The starting design is a 63-residue minibinder with three helices, directed against glutathione S-transferase.

Target sequence: MSEPLLHLTERSLWDAARDRGTYEMATRGRTLQEEGFIHCSLRHQLPGVAALLYGSRAGSDELVVLVVDAERLAAPVRYEAVGPGGEEFPHVYGPIPVSAVVDVEVWTGGEAASA

Starting binder: MSERERIAERLRELFERGELPEKVGGRPRSRHSVAILMYLYFKNSDPEAARRIKARYFADLDQ

Co-folded model of the target and the binder:
């Protein structure tokens, strides 16, 4: 398996997706339908994404990382950056079937706790 | 000045004017989506710029 795609999300959203068969959230608070794609990361990119999206939510939700096998996706994956020479992030242009999620990890690193 | 530094200065200028790139990879993107990528672009190279982007476009997440 090539390097998996990672998607940081809330446990409750993953639980709902398991019931439905597909995961369809683009990023925190925004759906695939609203954004047109799902934001993903490679593993080295994940801490920065976590700090941006969840670093201020100390202790309120349990966060999980969906480990996605890109070979099991029906939707296109595009690596995109804000501009030339910028760091590219994988974007999945369609729903992620639950069968493509090969592991679910608890997110324990980051800025979740605040004073 | 390197190519990366030229791009960074252009992005900072847009941010200072209250603007964001309208397209990424030739595709229109929401302001929210572009702001995510712009934050990540600066997170390590210019943490002050990243903080300002977060404060402007992601303040709701701190509630």
């Amino acid at each position: 398996m090539s390097e998996p795609l990672l998607h940081l999300t809330e446990r409750s959203l993953w639980d709902a997706a398991r019931d439905r068969g597909t995961y369809e959230m683009a990023t925190r608070g925004r759906t695939l339908q609203e954004e047109g794609f799902i934001h993903c990361s490679l593993r080295h990119q994940l801490p920065g994404v976590a700090a941006l999206l969840y670093g201020s939510r100390a202790g309120s939700d349990e966060l999980v990382v969906l480990v996605v096998d890109a070979e099991r996706l029906a939707a296109p994956v595009r690596y995109e950056a804000v501009g030339p020479g910028g760091e590219e992030f994988p974007h999945v242009y369609g729903p992620i079937p639950v069968s493509a999620v090969v592991d679910v990890e608890v997110w324990t690193g980051g800025e979740a706790a605040s004073a | 000045m390197s190519e990366r530094e030229r791009i960074a200065e252009r992005l900072r200028e847009l941010f200072e004017r209250g603007e964001l790139p309208e397209k990424v990879g030739g595709r229109p993107r929401s302001r929210h989506s572009v702001a995510i990528l712009m934050y990540l672009y600066f997170k390590n190279s210019d943490p002050e710029a990243a903080r300002r982007i977060k404060a402007r476009y992601f303040a709701d997440l701190d509630q």

Binder helix 2 runs through the middle of the site, meeting target residues that include Phe37, Leu52, Val82 and Phe89. Helix 1 lies by the target loop around Pro84, the binder loop that follows reaches target Glu35 and Glu80, and helix 3 sits against target Ala51 to Leu53. All structures and outcomes here come from a structural model, so they are plausible predictions that no measurement has verified.

## Step 1: R29P

R29P replaces binder Arg29, a loop residue that rests against target Phe37, forms a salt bridge with Glu80 and hydrogen-bonds to His91 and Tyr93. Carrying R29P, the binder is predicted to attach less firmly. The model cannot place this variant reliably. Proline has neither the charge nor the hydrogen-bond donors of arginine, so it probably forfeits that polar network, and it may also distort the loop.

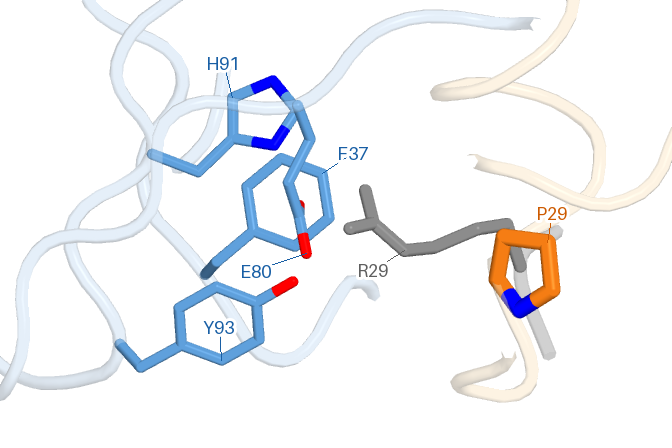
R29P is shown with the old side chain in gray, the new one in orange, and target Phe37, Glu80, His91 and Tyr93 in blue. These views use one predicted model apiece and draw its polar contacts as dashes; the text counts only contacts that most of the models share.

## Step 2: S33W and L61D

Binder Ser33, in helix 2, touches target Phe37. Binder Leu61, in helix 3, contacts target Arg28 and Leu53, and its backbone hydrogen-bonds to that arginine. The thing to know about S33W with L61D is that the pair weakens the modelled interaction. No dependable binding geometry emerges. Tryptophan may be too bulky for the serine's space, and aspartate is a poor partner for a leucine, but either could be responsible.

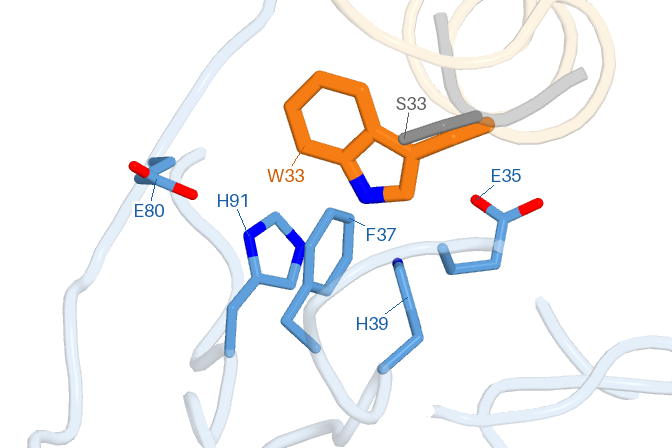
S33W is shown with target Glu35, Phe37, His39 and His91.

## Step 3: L37A and K54M

Binder Leu37, in helix 2, nestles against target Val82, Phe89 and His91. Binder Lys54, in helix 3, lies on target Leu52 and hydrogen-bonds to the Ala51 backbone. For the variant with L37A and K54M, the predicted affinity declines. Its contacts are uncertain. Alanine would leave a hydrophobic gap and the methionine side chain cannot donate a hydrogen bond, so both may contribute.

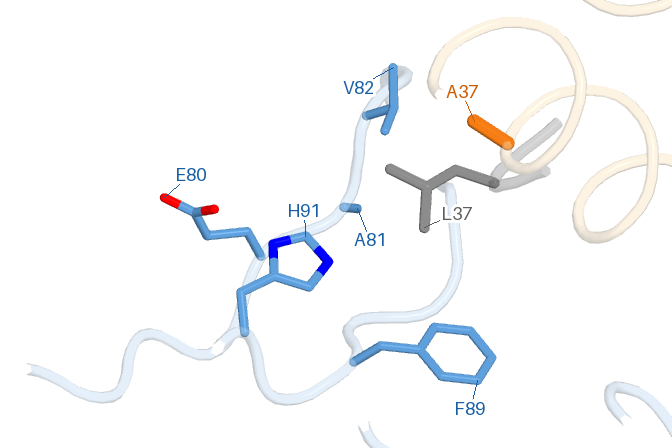
L37A is shown with target Val82, Phe89 and His91.

## Step 4: L11V and L37R

Binder Leu11, in helix 1, only grazes target Val82, while binder Leu37 sits against Val82, Phe89 and His91. The computed effect of L11V with L37R on binding is strongly negative. The model finds no convincing placement. I suspect the cost of pushing a long, charged arginine into a largely nonpolar patch, although this step cannot rule out a share for L11V.

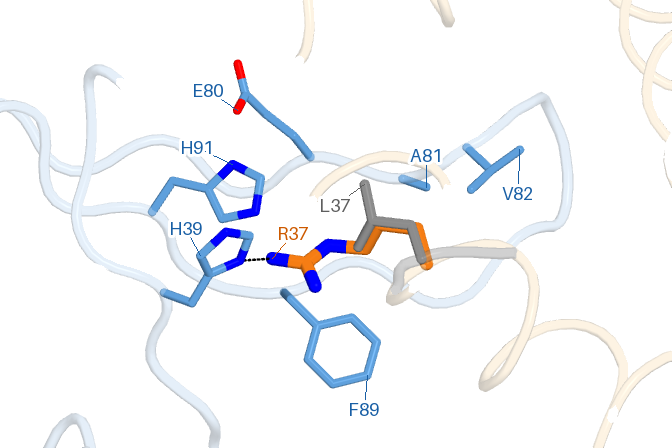
L37R is shown with target His39, Glu80, Val82, Phe89 and His91.

## Step 5: K54D

K54D reverses the charge of binder Lys54, which contacts target Leu52 and donates a hydrogen bond to the Ala51 backbone. With this substitution, the binder is expected to hold the target less firmly. How it would sit is unclear. Aspartate is short and offers only acceptors to a backbone carbonyl, which suggests that this position needs both reach and a donor.

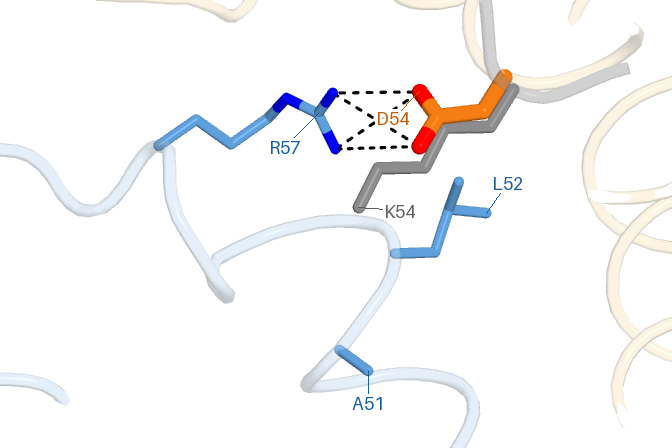
K54D is shown with target Ala51, Leu52 and Arg57.

## Step 6: G25V and I36V

Binder Gly25, in the loop, just brushes target Ala81, and binder Ile36, in helix 2, fits against target Thr27, His39 and Leu52. Together, G25V and I36V weaken the predicted interaction. There is no trustworthy structure to inspect. Valine may restrict a loop shape that glycine allows, or the loss of one carbon at position 36 may loosen the central packing.

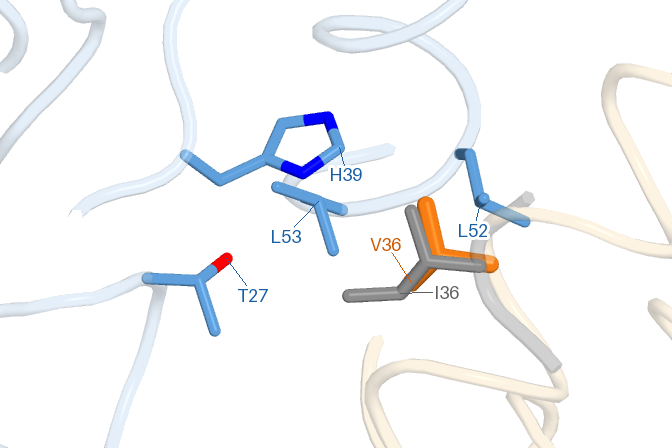
I36V is shown with target Thr27, His39, Leu52 and Leu53.

## Step 7: D62Y

Binder Asp62, near the end of helix 3, makes only glancing contact with target Ser56. For the D62Y variant, the modelled affinity holds about steady. The tyrosine lies against target Gly55 and Ser56 and hydrogen-bonds to the backbone of Ala51 and Leu52. These added contacts do not explain the flat result. The substitution is not kept, and the starting design remains the best design so far.

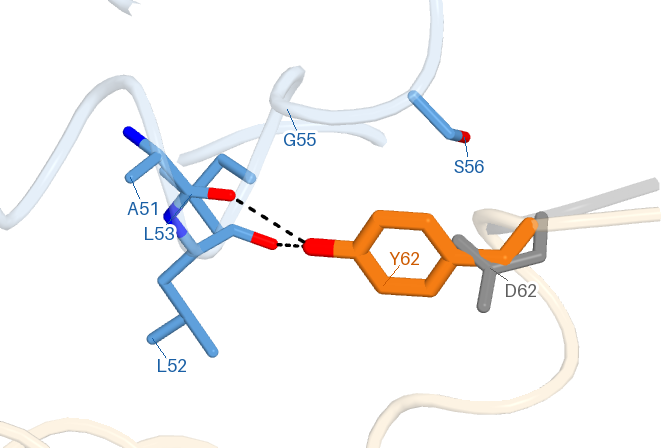
D62Y is shown with target Ala51, Leu52, Gly55 and Ser56.

## Step 8: R4K and F58N

Binder Arg4, in helix 1, hydrogen-bonds to the backbone of target Gly85, and binder Phe58, in helix 3, leans on target Leu52. The predicted effect of R4K with F58N on binding is negative. The new contacts cannot be assigned reliably. Asparagine would remove hydrophobic cover from Leu52, while lysine keeps the charge but has less reach than arginine. Their effects cannot be separated here.

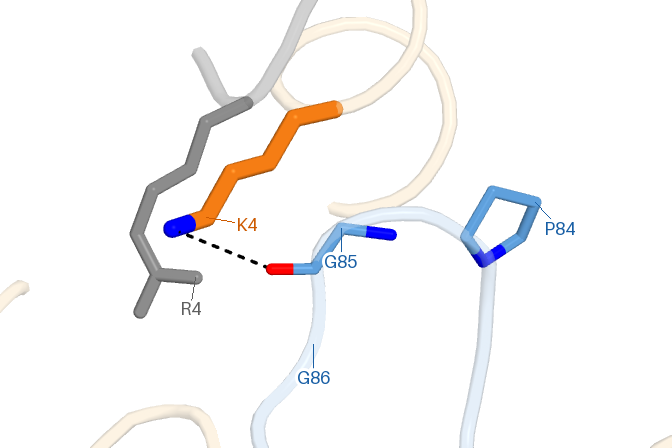
R4K is shown with target Pro84, Gly85 and Gly86.

## Step 9: R27Q

Binder Arg27, in the loop, forms a salt bridge with target Glu80 and touches Tyr93, but also lies against the like-charged target Arg78. Carrying R27Q, the binder is expected to attach about as firmly as before. The glutamine makes no lasting contact with the target. Losing an attraction and a repulsion together may roughly cancel out. The binder keeps Arg27.

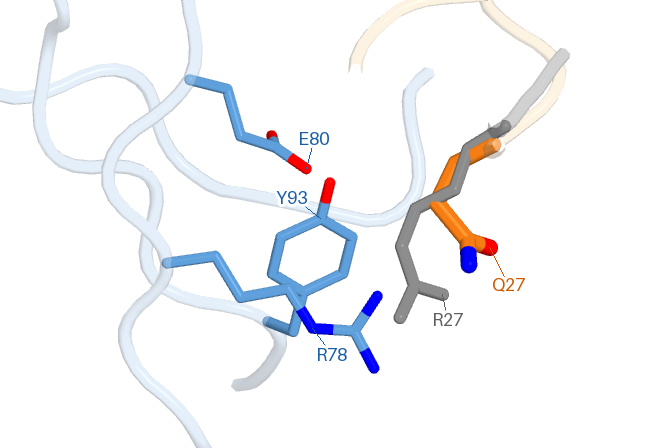
R27Q is shown with target Arg78, Glu80 and Tyr93.

## Step 10: L37I

L37I swaps binder Leu37 for its isomer at the contact with target Val82, Phe89 and His91. The thing to know about L37I is that it weakens the computed interaction. The model does not settle on a clear arrangement. Since isoleucine is similarly hydrophobic but branches closer to the backbone, shape probably matters here. A need for leucine's particular fit also agrees with the variants containing alanine and arginine.

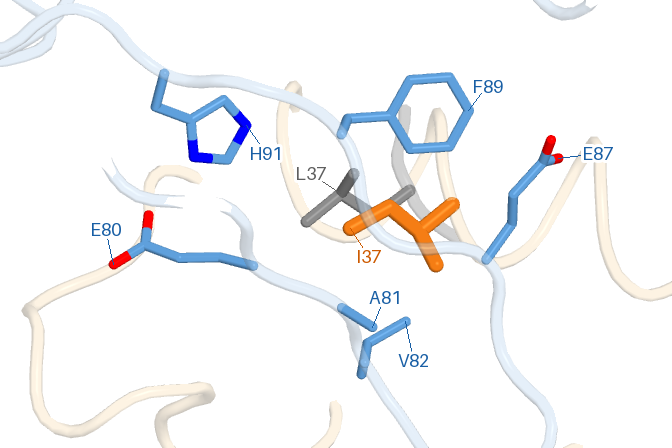
L37I is shown with target Val82, Phe89 and His91.

## Step 11: Y39R

Binder Tyr39, in helix 2, rests on target Leu52. For the Y39R variant, the predicted affinity declines sharply. No reliable bound structure results. Leu52 is also flanked by binder Ile36 and Phe58, so replacing the ring with a charged group probably disrupts a shared hydrophobic cluster.

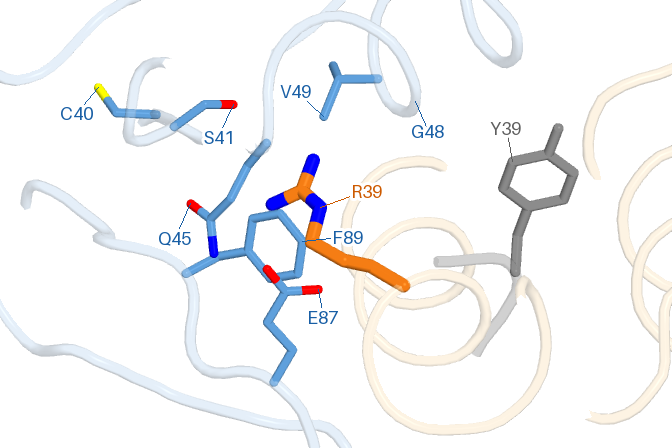
Y39R, laid onto the earlier design's pose, is shown with target Gln45, Gly48, Val49 and Phe89.

## Step 12: V24G and S33D

Binder Val24, in the loop, contacts target Val82, and binder Ser33 sits against target Phe37. The modelled effect of V24G with S33D on binding is negative. The variant's placement is doubtful. Glycine gives up a nonpolar contact and loosens the loop, while aspartate brings negative charge near target Glu35. A preference for a small, neutral residue at position 33 would fit S33W too, but neither change is tested alone.

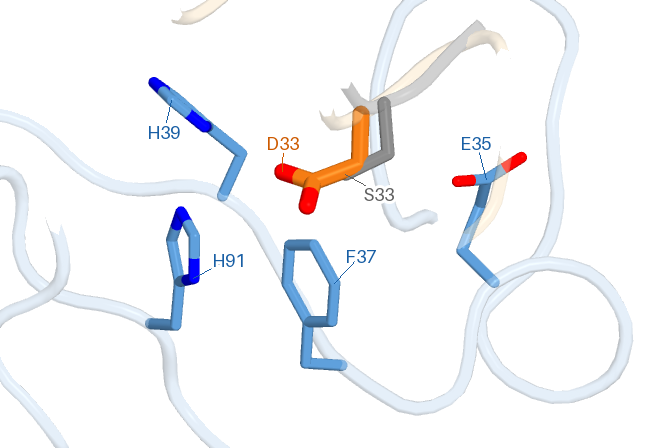
S33D is shown with target Glu35, Phe37, His39 and His91.

## Step 13: K43Y and K54R

In the starting design, still the best design so far, Lys43 of helix 2 touches target Gly48. Binder Lys54 contacts target Leu52 and hydrogen-bonds to the Ala51 backbone. Carrying K43Y and K54R, the binder is predicted to attach much more firmly, and both substitutions are carried forward.

Tyr43 spreads across target Pro47, Gly48 and Ala51. Arg54 stays against target Leu52 and hydrogen-bonds to the backbone of both Ala51 and Leu52. Elsewhere, binder Ser33 gains a hydrogen bond to target His39, and binder Arg29 loses its bond to target His91.

A flat ring probably suits the shallow surface formed by those small helix residues, and arginine's broad guanidinium group can serve neighbouring carbonyls, which neither methionine nor aspartate could do. Because the substitutions arrive together, the credit belongs to the pair.

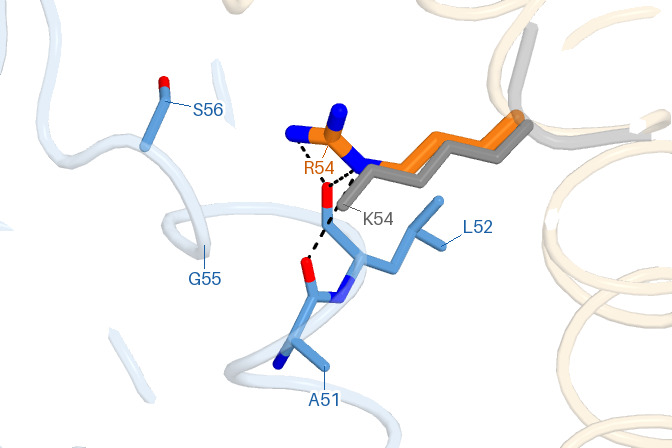
K54R is shown with target Ala51, Leu52, Gly55 and Ser56.

## Step 14: Y41F

Y41F removes the hydroxyl from binder Tyr41, a helix 2 residue lying against target Val82 and Gly86. This substitution strengthens the predicted interaction and joins the best design so far. Phenylalanine keeps the same partners, and binder Arg27 loses its salt bridge with target Glu80, so the contacts do not account for the gain. One possibility is that the hydroxyl was shedding water without finding a hydrogen-bond partner in return.

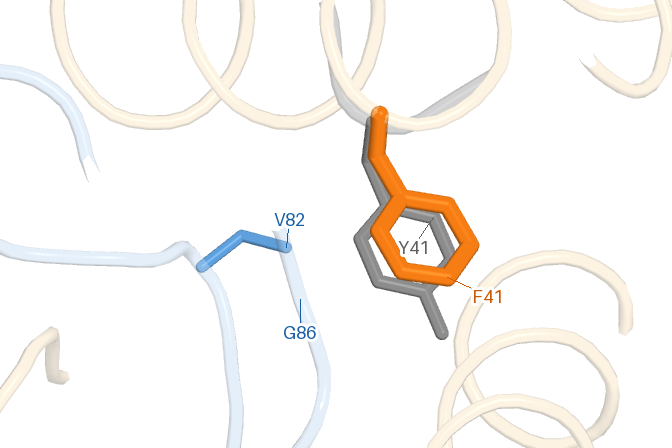
Y41F is shown with target Val82 and Gly86.

## Step 15: S30H and H32W

Binder Ser30, in the loop, hydrogen-bonds to target Glu35, and binder His32, early in helix 2, lies against target Arg30. For the variant with S30H and H32W, the computed affinity declines, so neither is kept. Tryptophan retains the Arg30 contact, but the new histidine hardly meets Glu35. The lost hydrogen bond is a plausible cause, though the bulkier tryptophan may also have a cost.

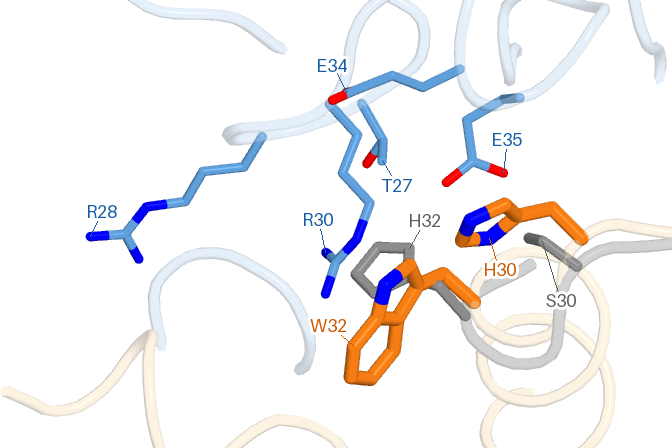
H32W and S30H are shown with target Arg30, Glu34 and Glu35.

## Step 16: E3D

In the best design so far, Glu3 of helix 1 touches target Pro84. The predicted effect of E3D on binding is roughly neutral. Aspartate keeps both the charge and the Pro84 contact, so the shorter side chain appears to make little difference. Glu3 stays.

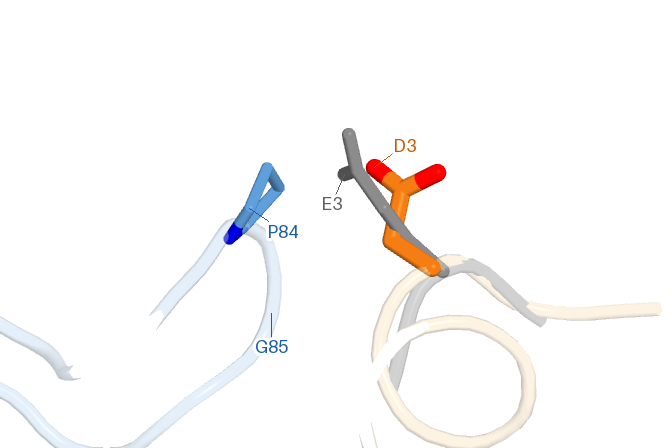
E3D is shown with target Pro84 and Gly85.

## The overall best design

The best design comes from step 14 and carries Y41F, K43Y and K54R. It is predicted to bind far better than the starting design, and its interface is modelled with confidence.

Final binder: MSERERIAERLRELFERGELPEKVGGRPRSRHSVAILMYLFFYNSDPEAARRIRARYFADLDQ

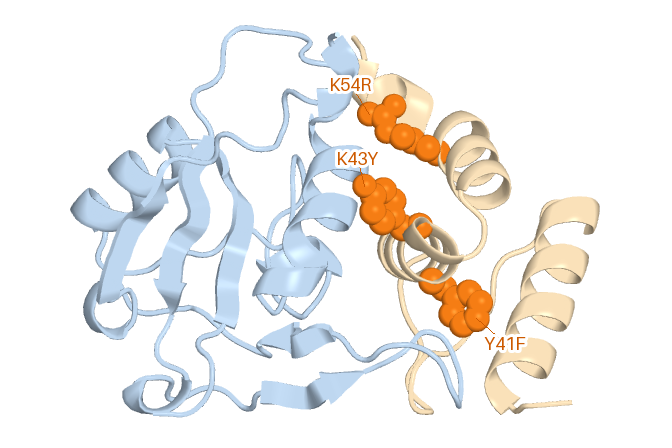
The whole final complex is shown with the target in pale blue, the binder in pale orange, and the side chains changed by Y41F, K43Y and K54R as orange spheres.

The predictions favor a closely fitted hydrophobic face on binder helix 2. Single substitutions support Leu37 against target Val82 and His91, Tyr39 against target Leu52, and Phe41 against target Val82 and Gly86. Binder Ile36, Leu40 and Phe58 extend that packing, though their individual contributions are untested. Along the target helix from Pro47 to Leu52, the favored combination is an aromatic ring at binder position 43 with a long hydrogen-bond donor at 54.

On the polar side, the predictions favor binder Arg29 facing target Glu80 and Tyr93 and, more tentatively, small serines at 30 and 33 near target Glu35. Binder positions 3, 27 and 62 tolerate the substitutions tried. The changes to avoid, as modelled, are proline at 29, aspartate at 54, charged residues in the hydrophobic face, and even a subtle reshaping of Leu37.